Side-chain edits in a minibinder against RimM

A tryptophan at the very end of the chain marks this site on ribosome maturation factor RimM from Pseudomonadota. It shares the surface with a second tryptophan, a histidine-bearing loop and strands carrying both hydrophobic and charged side chains.

Target sequence: MIVLGRIVAPFGVKGWVKVHPFGDDPLSWGEMPQWWLADDADAPESAWQPVTLAGFKEHGAGLVAAFVGHDDRNAAEALQGRFIGAPREALPKPDVDEYYWGDLIGLAVVNQADEALGTVEALMSTGAHDVLQVRDGDDERLIPFVAAYVLDVDLAARTIRVDWQKDW

Starting binder sequence: RRGIIRMLEARLRGLERLIEMKFQLVHDAAQAGDPRNARRFLHEYMEAVRMYRGASEERREEVRLLRAQ

In silico complex, binder last:
């Protein structure tokens, strides 16, 4: 079970709750239609209870969520203090030719001339599209993660093939 | 602190638009068979992405400091 965050307080009177994320960039896990809740972060998988996500959004500097069937203040108060998790298998499955960013970290990047361009160090989003941050020693390459430039992702071979010149 | 975060968010929106514009310019130059301008716009695109990364890191740090108060 992957622990994602914790419910810290009721928010309003319609069952919404404030969520405290563990780690960076919690918006990515808001794409799951179902989250799991438990009283303890190290609870056995059988103790985690599924809830269906009814809403999830930024509010001020924090995050708020609502769940189907938990729609009044008493329901929100009962959820306070619970941990939010998901099994790795329940993370959103990508569409064809889409990948989890975590699966791309560490992959070797080669171009069509079979030149090594480096290894994926990180990904970032610009809002318009994602960008591969590719590290080759002291050199950094920023390659748009789009079909025009990223030709093949082979997770088994741990290789990404790109249409990119080494001197770019 | 909240004012700084709003300024950084405005800068990020402007940089996002700049990135989109430069990316389209690369495509347009390539489609027109103009590899010199396509390469120039690609360099400008990468510079805009670096600026976006820097501003995004600054915003993240300011949010962290606000939550620590």
């Amino acid at each position: 079970m992957i622990v994602l965050g914790r419910i810290v307080a009721p928010f309003g009177v319609k069952g919404w709750v404030k969520v405290h994320p563990f780690g960076d960039d919690p918006l990515s896990w808001g794409e799951m239609p179902q989250w799991w809740l438990a009283d303890d972060a190290d609870a056995p998988e059988s103790a985690w209870q599924p809830v269906t996500l009814a809403g999830f959004k930024e509010h001020g500097a924090g995050l708020v969520a609502a769940f189907v069937g938990h729609d009044d203040r008493n329901a929100a108060e009962a959820l306070q203090g619970r941990f939010i998790g998901a099994p790795r298998e329940a993370l959103p499955k990508p569409d064809v030719d889409e990948y989890y960013w975590g699966d791309l970290i560490g992959l070797a990047v080669v171009n069509q001339a079979d030149e090594a361009l480096g290894t994926v160090e990180a990904l970032m989003s610009t809002g318009a599209h994602d960008v591969l941050q590719v590290r080759d020693g002291d050199d950094e390459r920023l390659i748009p993660f789009v079909a025009a430039y990223v030709l093949d992702v082979d997770l088994a071979a741990r290789t990404i093939r790109v249409d990119w010149q080494k001197d770019w | 602190r909240r004012g700084i975060i709003r300024m950084l968010e405005a800068r990020l929106r402007g940089l996002e638009r700049l990135i989109e514009m430069k990316f389209q310019l690369v495509h347009d130059a390539a489609q027109a068979g103009d590899p010199r301008n396509a390469r120039r716009f690609l360099h400008e695109y990468m510079e805009a992405v670096r600026m976006y990364r820097g501003a995004s890191e600054e915003r993240r740090e300011e949010v962290r400091l606000l939550r620590a108060q």

The binder has 69 residues and two helices. Helix 1 lies along the target loop from T126 to H129, while helix 2 runs from target W168 and W164 across L142 and M124. Each round edits the parent, meaning the best design so far, and is compared with it. All structures here are computed, so every effect on binding is a prediction, not a measurement.

1. Problem: How does E16Q/I19A/F23I/V49S compare with the starting design? Solution: It gives a large predicted loss. In the parent, helix 1 residues E16 and I19 rest against target T126, and binder F23 touches target H129, P144 and Y149. Binder V49, on helix 2, meets target M124, V131 and L142. The variant cannot be placed reliably on the target. Shrinking three hydrophobic side chains probably removes too much buried surface, although no single edit can be blamed.

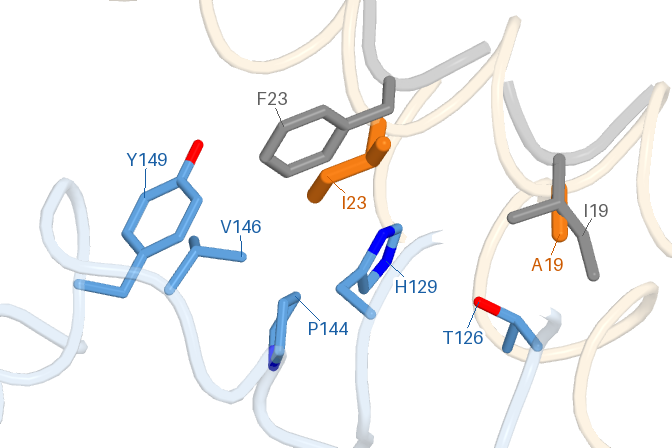
F23I and I19A near target T126, H129, P144 and Y149, with old side chains gray, new ones orange and target residues blue. Dashes in these pictures mark polar contacts in a single prediction; the text counts only contacts that most of the models share.

2. Problem: What does Y45M do in the middle of helix 2? Solution: The variant is predicted to bind more weakly. Binder Y45 hydrogen-bonds to target H129 and lies against both H129 and P144. With methionine, no dependable pose emerges. A flexible, nonpolar chain presumably cannot replace a flat ring tipped with a hydroxyl.

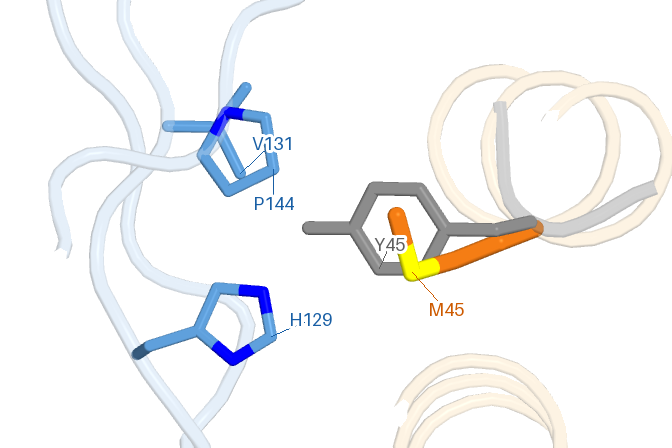
Y45M overlaid on the parent's pose, with target H129, V131 and P144.

3. Problem: What follows from E20W on helix 1? Solution: Predicted binding is about the same, and the parent stays. Both side chains touch target A128, while binder E16 shifts a contact from target T126 to A128. The large ring finds no additional partner, which may be why its hydrophobic surface adds nothing.

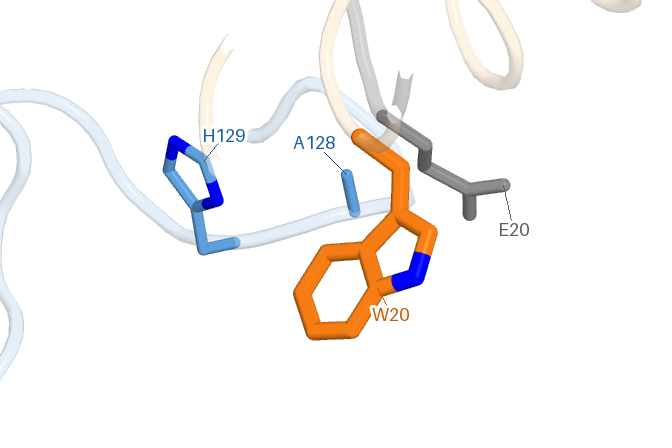
E20W beside target A128 and H129.

4. Problem: How does M46Q on helix 2 fare? Solution: It is computed to be favorable and is carried forward. Methionine only grazes target L142, W164 and W168, and glutamine brushes the same residues plus R141. A polar amide may suit a partly exposed position better, but such faint contacts do not explain the result.

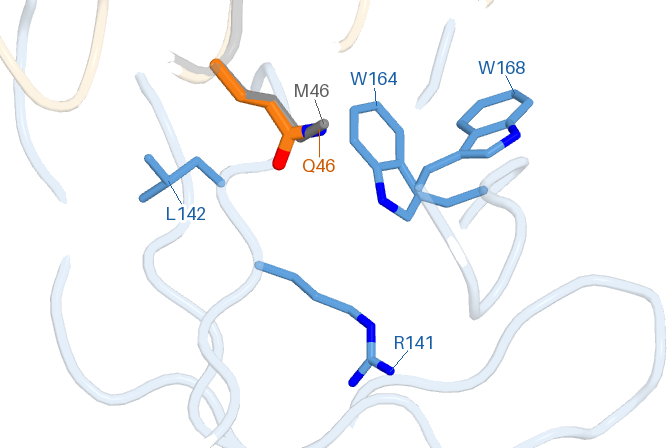
M46Q with target R141, L142, W164 and W168, the old binder overlaid on the new pose.

5. Problem: What is the effect of R67E, near the end of helix 2? Solution: It is neutral in silico and is not kept. Binder R67 forms a salt bridge with target D39 and a hydrogen bond to the A78 backbone, but also sits near the positive target R82. Glutamate holds no lasting contact, while binder Q46 settles against target L142. Lost attraction and relieved repulsion may roughly cancel.

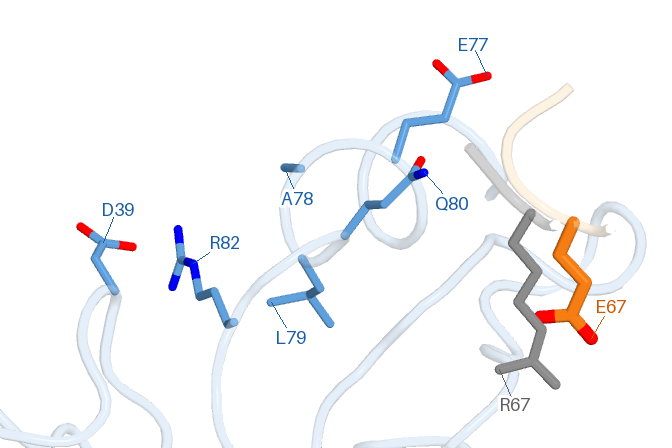
R67E among target D39, A78, Q80 and R82.

6. Problem: How does the design respond to Y52R on helix 2? Solution: The edit is expected to reduce affinity sharply. Binder Y52 lies against target M124 and T126, and the arginine variant has no trustworthy bound pose. An aromatic ring likely covers this modestly hydrophobic patch better than a flexible, charged side chain, which is costly to remove from water.

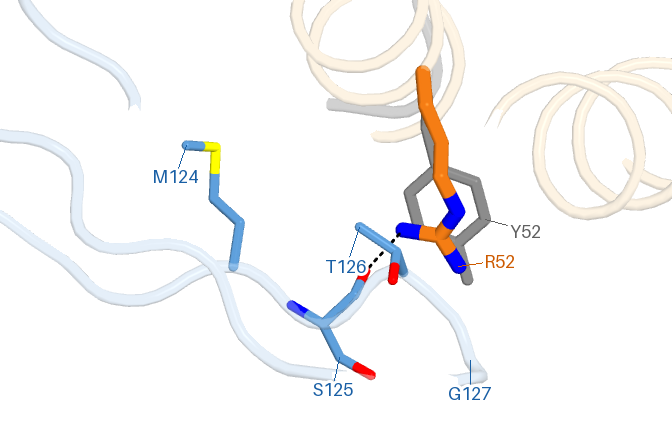
Y52R beside target M124, S125, T126 and G127.

7. Problem: What does the charge reversal R60E do, late in helix 2? Solution: Computed affinity hardly moves, so the parent stays. Binder R60 pairs with target D40 but lies near the like charge of target R6. Glutamate instead touches R6 and forms a salt bridge with it. Exchanging one ion pair for another appears to be an even trade.

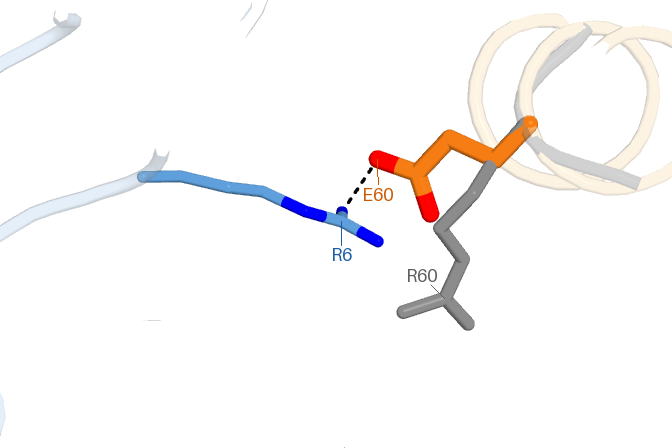
R60E and target R6, the old binder overlaid on the new pose.

8. Problem: What happens with R60Q at the same position? Solution: Again there is no clear predicted gain or loss, and the edit is set aside. Glutamine gives up both the bridge to target D40 and the repulsion from target R6, making no persistent contact itself. Positive, negative and neutral side chains fare alike, suggesting that this position contributes little in this parent.

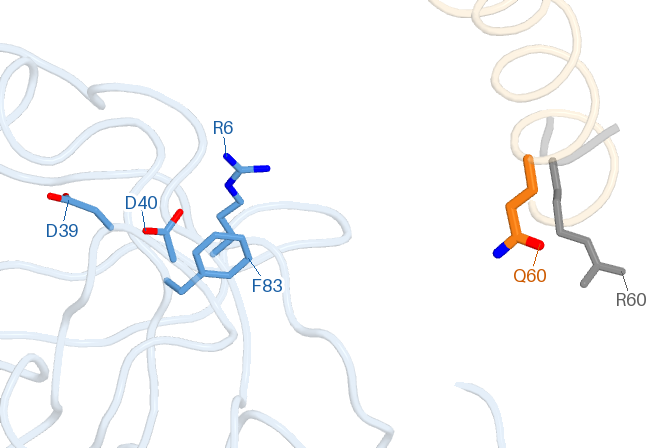
R60Q with target R6, D39, D40 and F83.

9. Problem: How does R53L on helix 2 compare with the parent? Solution: It underperforms in silico. Binder R53 leans on target M124, hydrogen-bonds to Q133 and forms a salt bridge with E140. Leucine preserves only the M124 contact. Arginine offers both a hydrocarbon stem and a charged tip, and the tip's polar interactions seem to matter here.

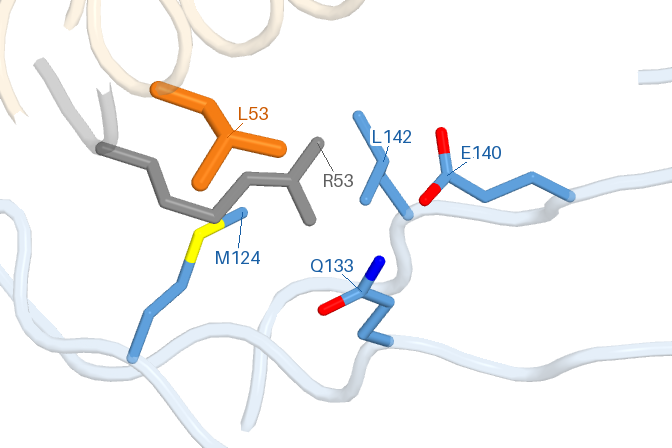
R53L facing target M124, Q133, E140 and L142.

10. Problem: What comes of L42A on helix 2? Solution: A large predicted gain makes this variant the new parent. Alanine still touches target W164 and W168, as leucine did. In addition, binder V26 and A38 now reach W168, and binder H43 hydrogen-bonds to the backbone of target D167. Leucine probably acted as a wedge against the bulky tryptophans, whereas a methyl group lets neighbors on both helices engage the target.

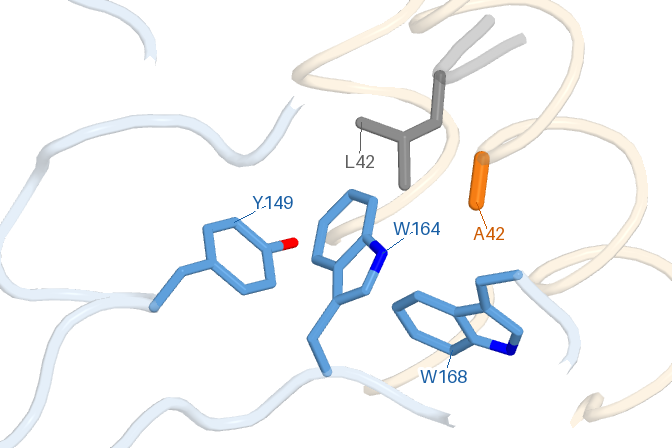
L42A with target Y149, W164 and W168.

11. Problem: What is the outcome of F23V/H43R/Q46K/Y52R? Solution: The set is computed to be strongly unfavorable. Binder V23 keeps target P144 and makes a backbone hydrogen bond with Y149, but loses H129 and V146. Binder R43 gives up histidine's contacts with target D167 and W168, and binder K46 loses the hydrogen bond to the target L142 backbone. Binder R52 does bond to the backbone of target S125 and T126, yet binder Y45, V49 and R50 each shed a contact. New contacts from binder V26 and H27 to target Y149 apparently cannot compensate, and the cost cannot be assigned to one edit.

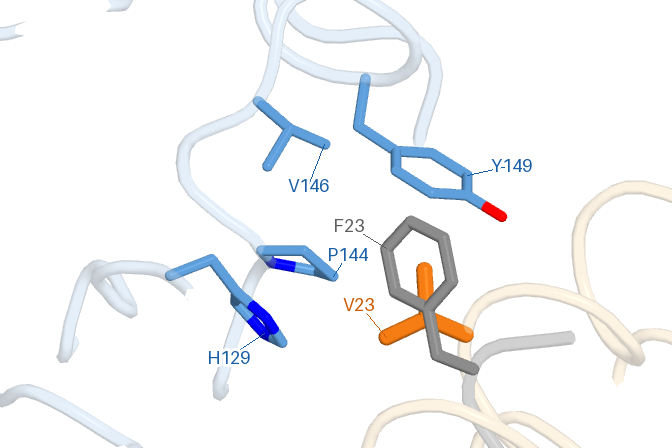
F23V near target H129, P144, V146 and Y149.

12. Problem: Where does E16P/Q46M/Y52H/R67K stand against the parent? Solution: It is predicted to bind more weakly. Binder P16 touches target G127 but loses glutamate's hydrogen bond to the A128 backbone, and proline may also strain helix 1. Binder M46 contacts target R141, L142 and W164 without glutamine's backbone bond to L142. Binder H52 preserves tyrosine's contacts with target T126, and position 67 is disengaged before and after. Binder R50 also loses its bond to the target E140 backbone. The missing hydrogen bonds are a plausible shared cause.

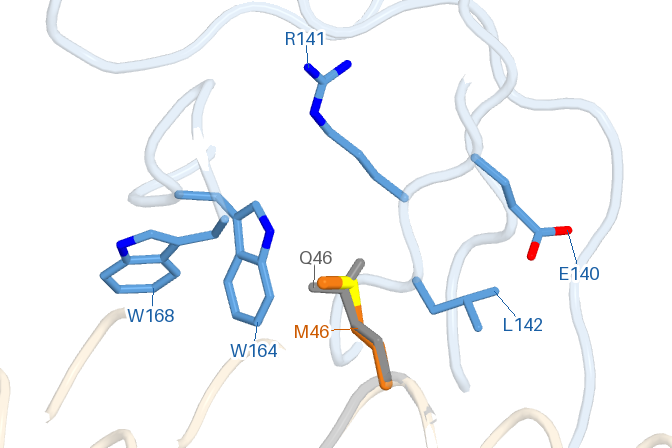
Q46M among target R141, L142, W164 and W168.

13. Problem: What does R60Q do now that the parent carries A42? Solution: Predicted affinity is essentially unchanged, and the edit is not adopted. Binder R60 has no stable partner in this parent, whereas glutamine hydrogen-bonds to target R6. A bond at the rim competes with water and may be worth very little.

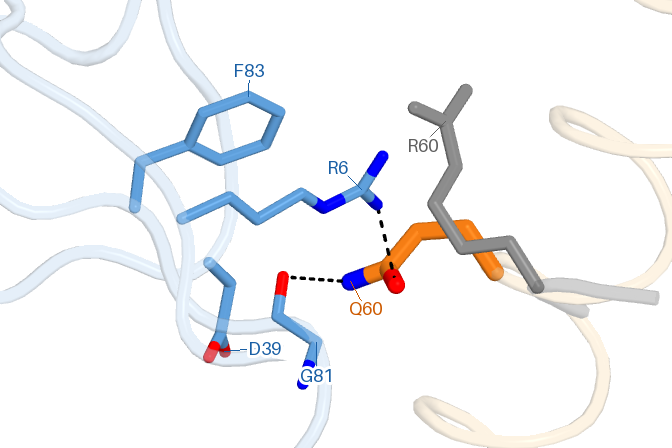
R60Q with target R6, D39, G81 and F83.

14. Problem: How does A10R/V26L/S56M/R60E fare? Solution: It ties with the parent in silico and does not replace it. Binder positions 10, 56 and 60 hold no regular target contact in either design. On helix 1, V26 touches only target W168, while leucine also reaches Y149 and W164. The wider contact brings no evident benefit in this combination.

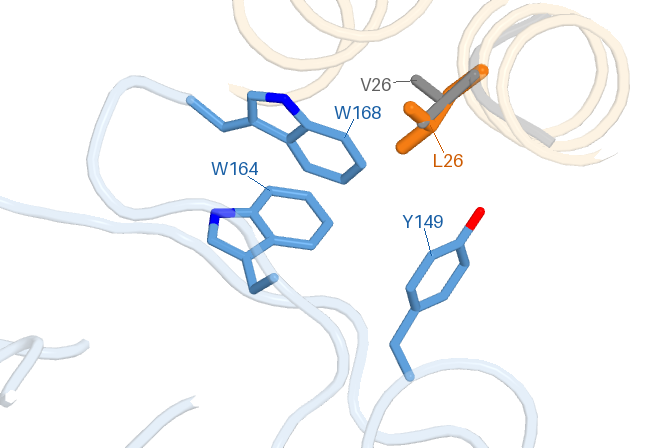
V26L beside target Y149, W164 and W168.

15. Problem: What results from E16H/V26D/R50S/V63A? Solution: The predicted loss is large. In the parent, binder E16 bonds to the target A128 backbone, binder V26 meets target W168, and binder R50 pairs with target E140 while resting on L142. Binder V63 has no consistent partner. The variant's pose is too uncertain to read. Placing a carboxylate against tryptophan and removing a salt bridge could both hurt, but neither is tested alone.

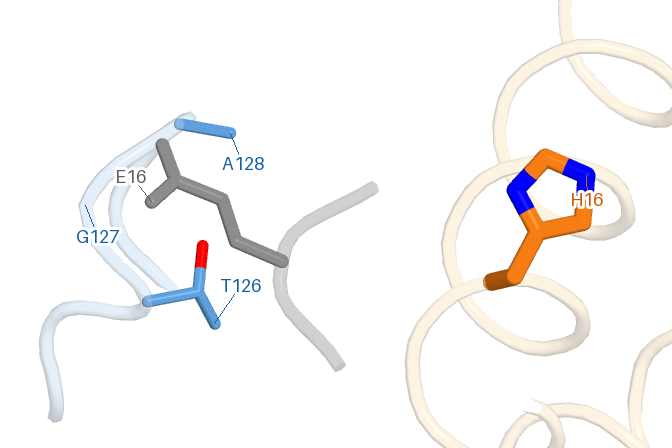
E16H overlaid on the parent's pose, with target T126, G127 and A128.

16. Problem: What is the effect of Y45V on helix 2? Solution: This edit is expected to reduce affinity. Valine loses tyrosine's hydrogen bond to target H129 and its packing against H129 and P144. Helix 1 contacts rearrange, and binder Y52 loses its bond to the target T126 backbone. Together with Y45M, this suggests that hydrophobicity alone is insufficient, although neither edit separates the ring's role from the hydroxyl's.

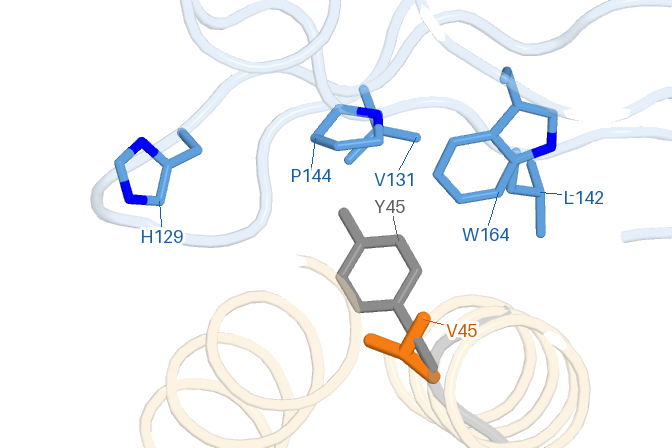
Y45V with target H129, V131, P144 and W164.

17. Problem: How does E16S/I19V/F23L/R60D compare with the parent? Solution: It is predicted to bind more tightly, and all four edits are carried forward. Binder S16 hydrogen-bonds to the backbone of target T126 in place of glutamate's bond to A128, and binder V19 still touches T126. Binder L23 keeps target P144 and Y149 while releasing H129 and V146. Binder D60 gains a salt bridge with target R6. Elsewhere, binder Y45 reaches target W164 and binder V49 reaches T126, though binder Y52 loses its backbone bond there. Smaller helix 1 side chains may let helix 2 settle better, but the credit belongs to the set.

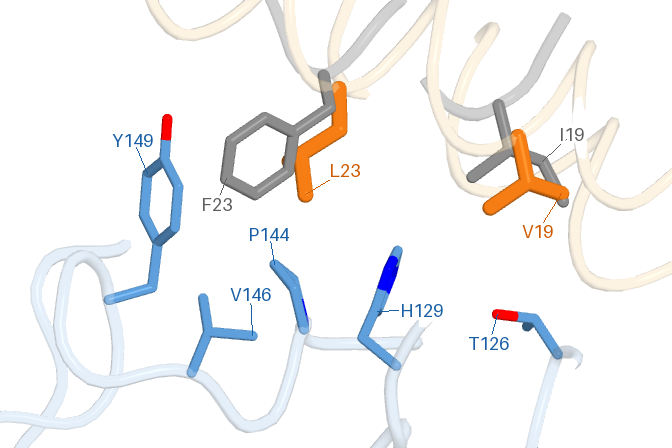
F23L and I19V near target T126, H129, P144 and Y149.

18. Problem: What follows from R2M/L23F/Y45R/R53E? Solution: The variant underperforms by a wide margin in silico. In the parent, binder R2 pairs with target E77, binder L23 touches target P144 and Y149, and binder Y45 and R53 make their polar contacts with target H129, Q133 and E140. No reliable pose is found after the edits. Binder E53 would probably repel target E140, and replacing Y45 was already unfavorable alone, but the individual costs are unresolved.

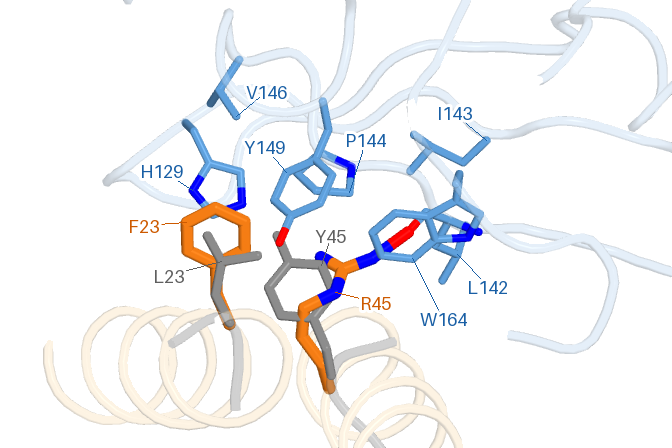
Y45R and L23F among target H129, P144, Y149 and W164.

The best design overall comes from round 17. It carries E16S/I19V/F23L/L42A/M46Q/R60D, has a confidently modeled interface and shows a large predicted gain over the start.

Final binder sequence: RRGIIRMLEARLRGLSRLVEMKLQLVHDAAQAGDPRNARRFAHEYQEAVRMYRGASEERDEEVRLLRAQ

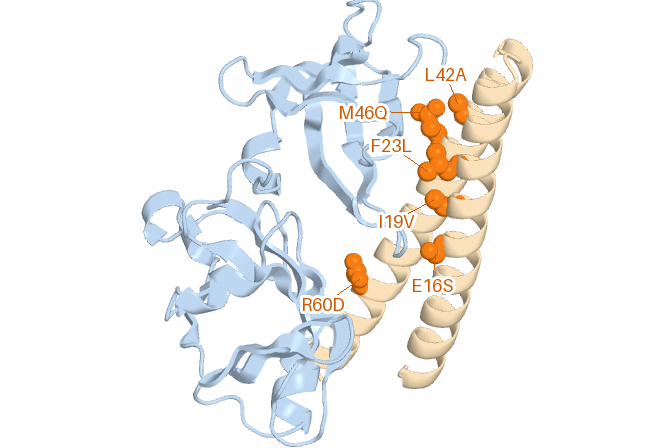
The final complex, with the target pale blue, the binder pale orange and side chains that differ from the start as orange spheres.

For this target, the predictions favor an interface carried mainly by helix 2. Binder position 42 is best kept small, with alanine against target W164 and W168, leaving room for binder V26, A38 and H43 to join in. Tyrosine is preferred at binder position 45, against target H129 and P144, and at position 52, against target T126. Glutamine at binder position 46 can bond to the target L142 backbone, and arginine at 53 reaches target Q133 and E140. Hydrophobic V49 and positive R50 complete this face of the binder, though they were changed only alongside other edits.

On helix 1, the predictions favor compact S16, V19 and L23, as a group together with D60. They are largely indifferent to single charge changes at binder positions 60 and 67 and to added bulk at 20. They argue against leucine at 42, methionine or valine at 45, arginine at 52 and removing the positive charge at 53. Less certainly, since the evidence comes from combined edits, they also disfavor proline at 16, an acid at 26 and a small polar residue at 49.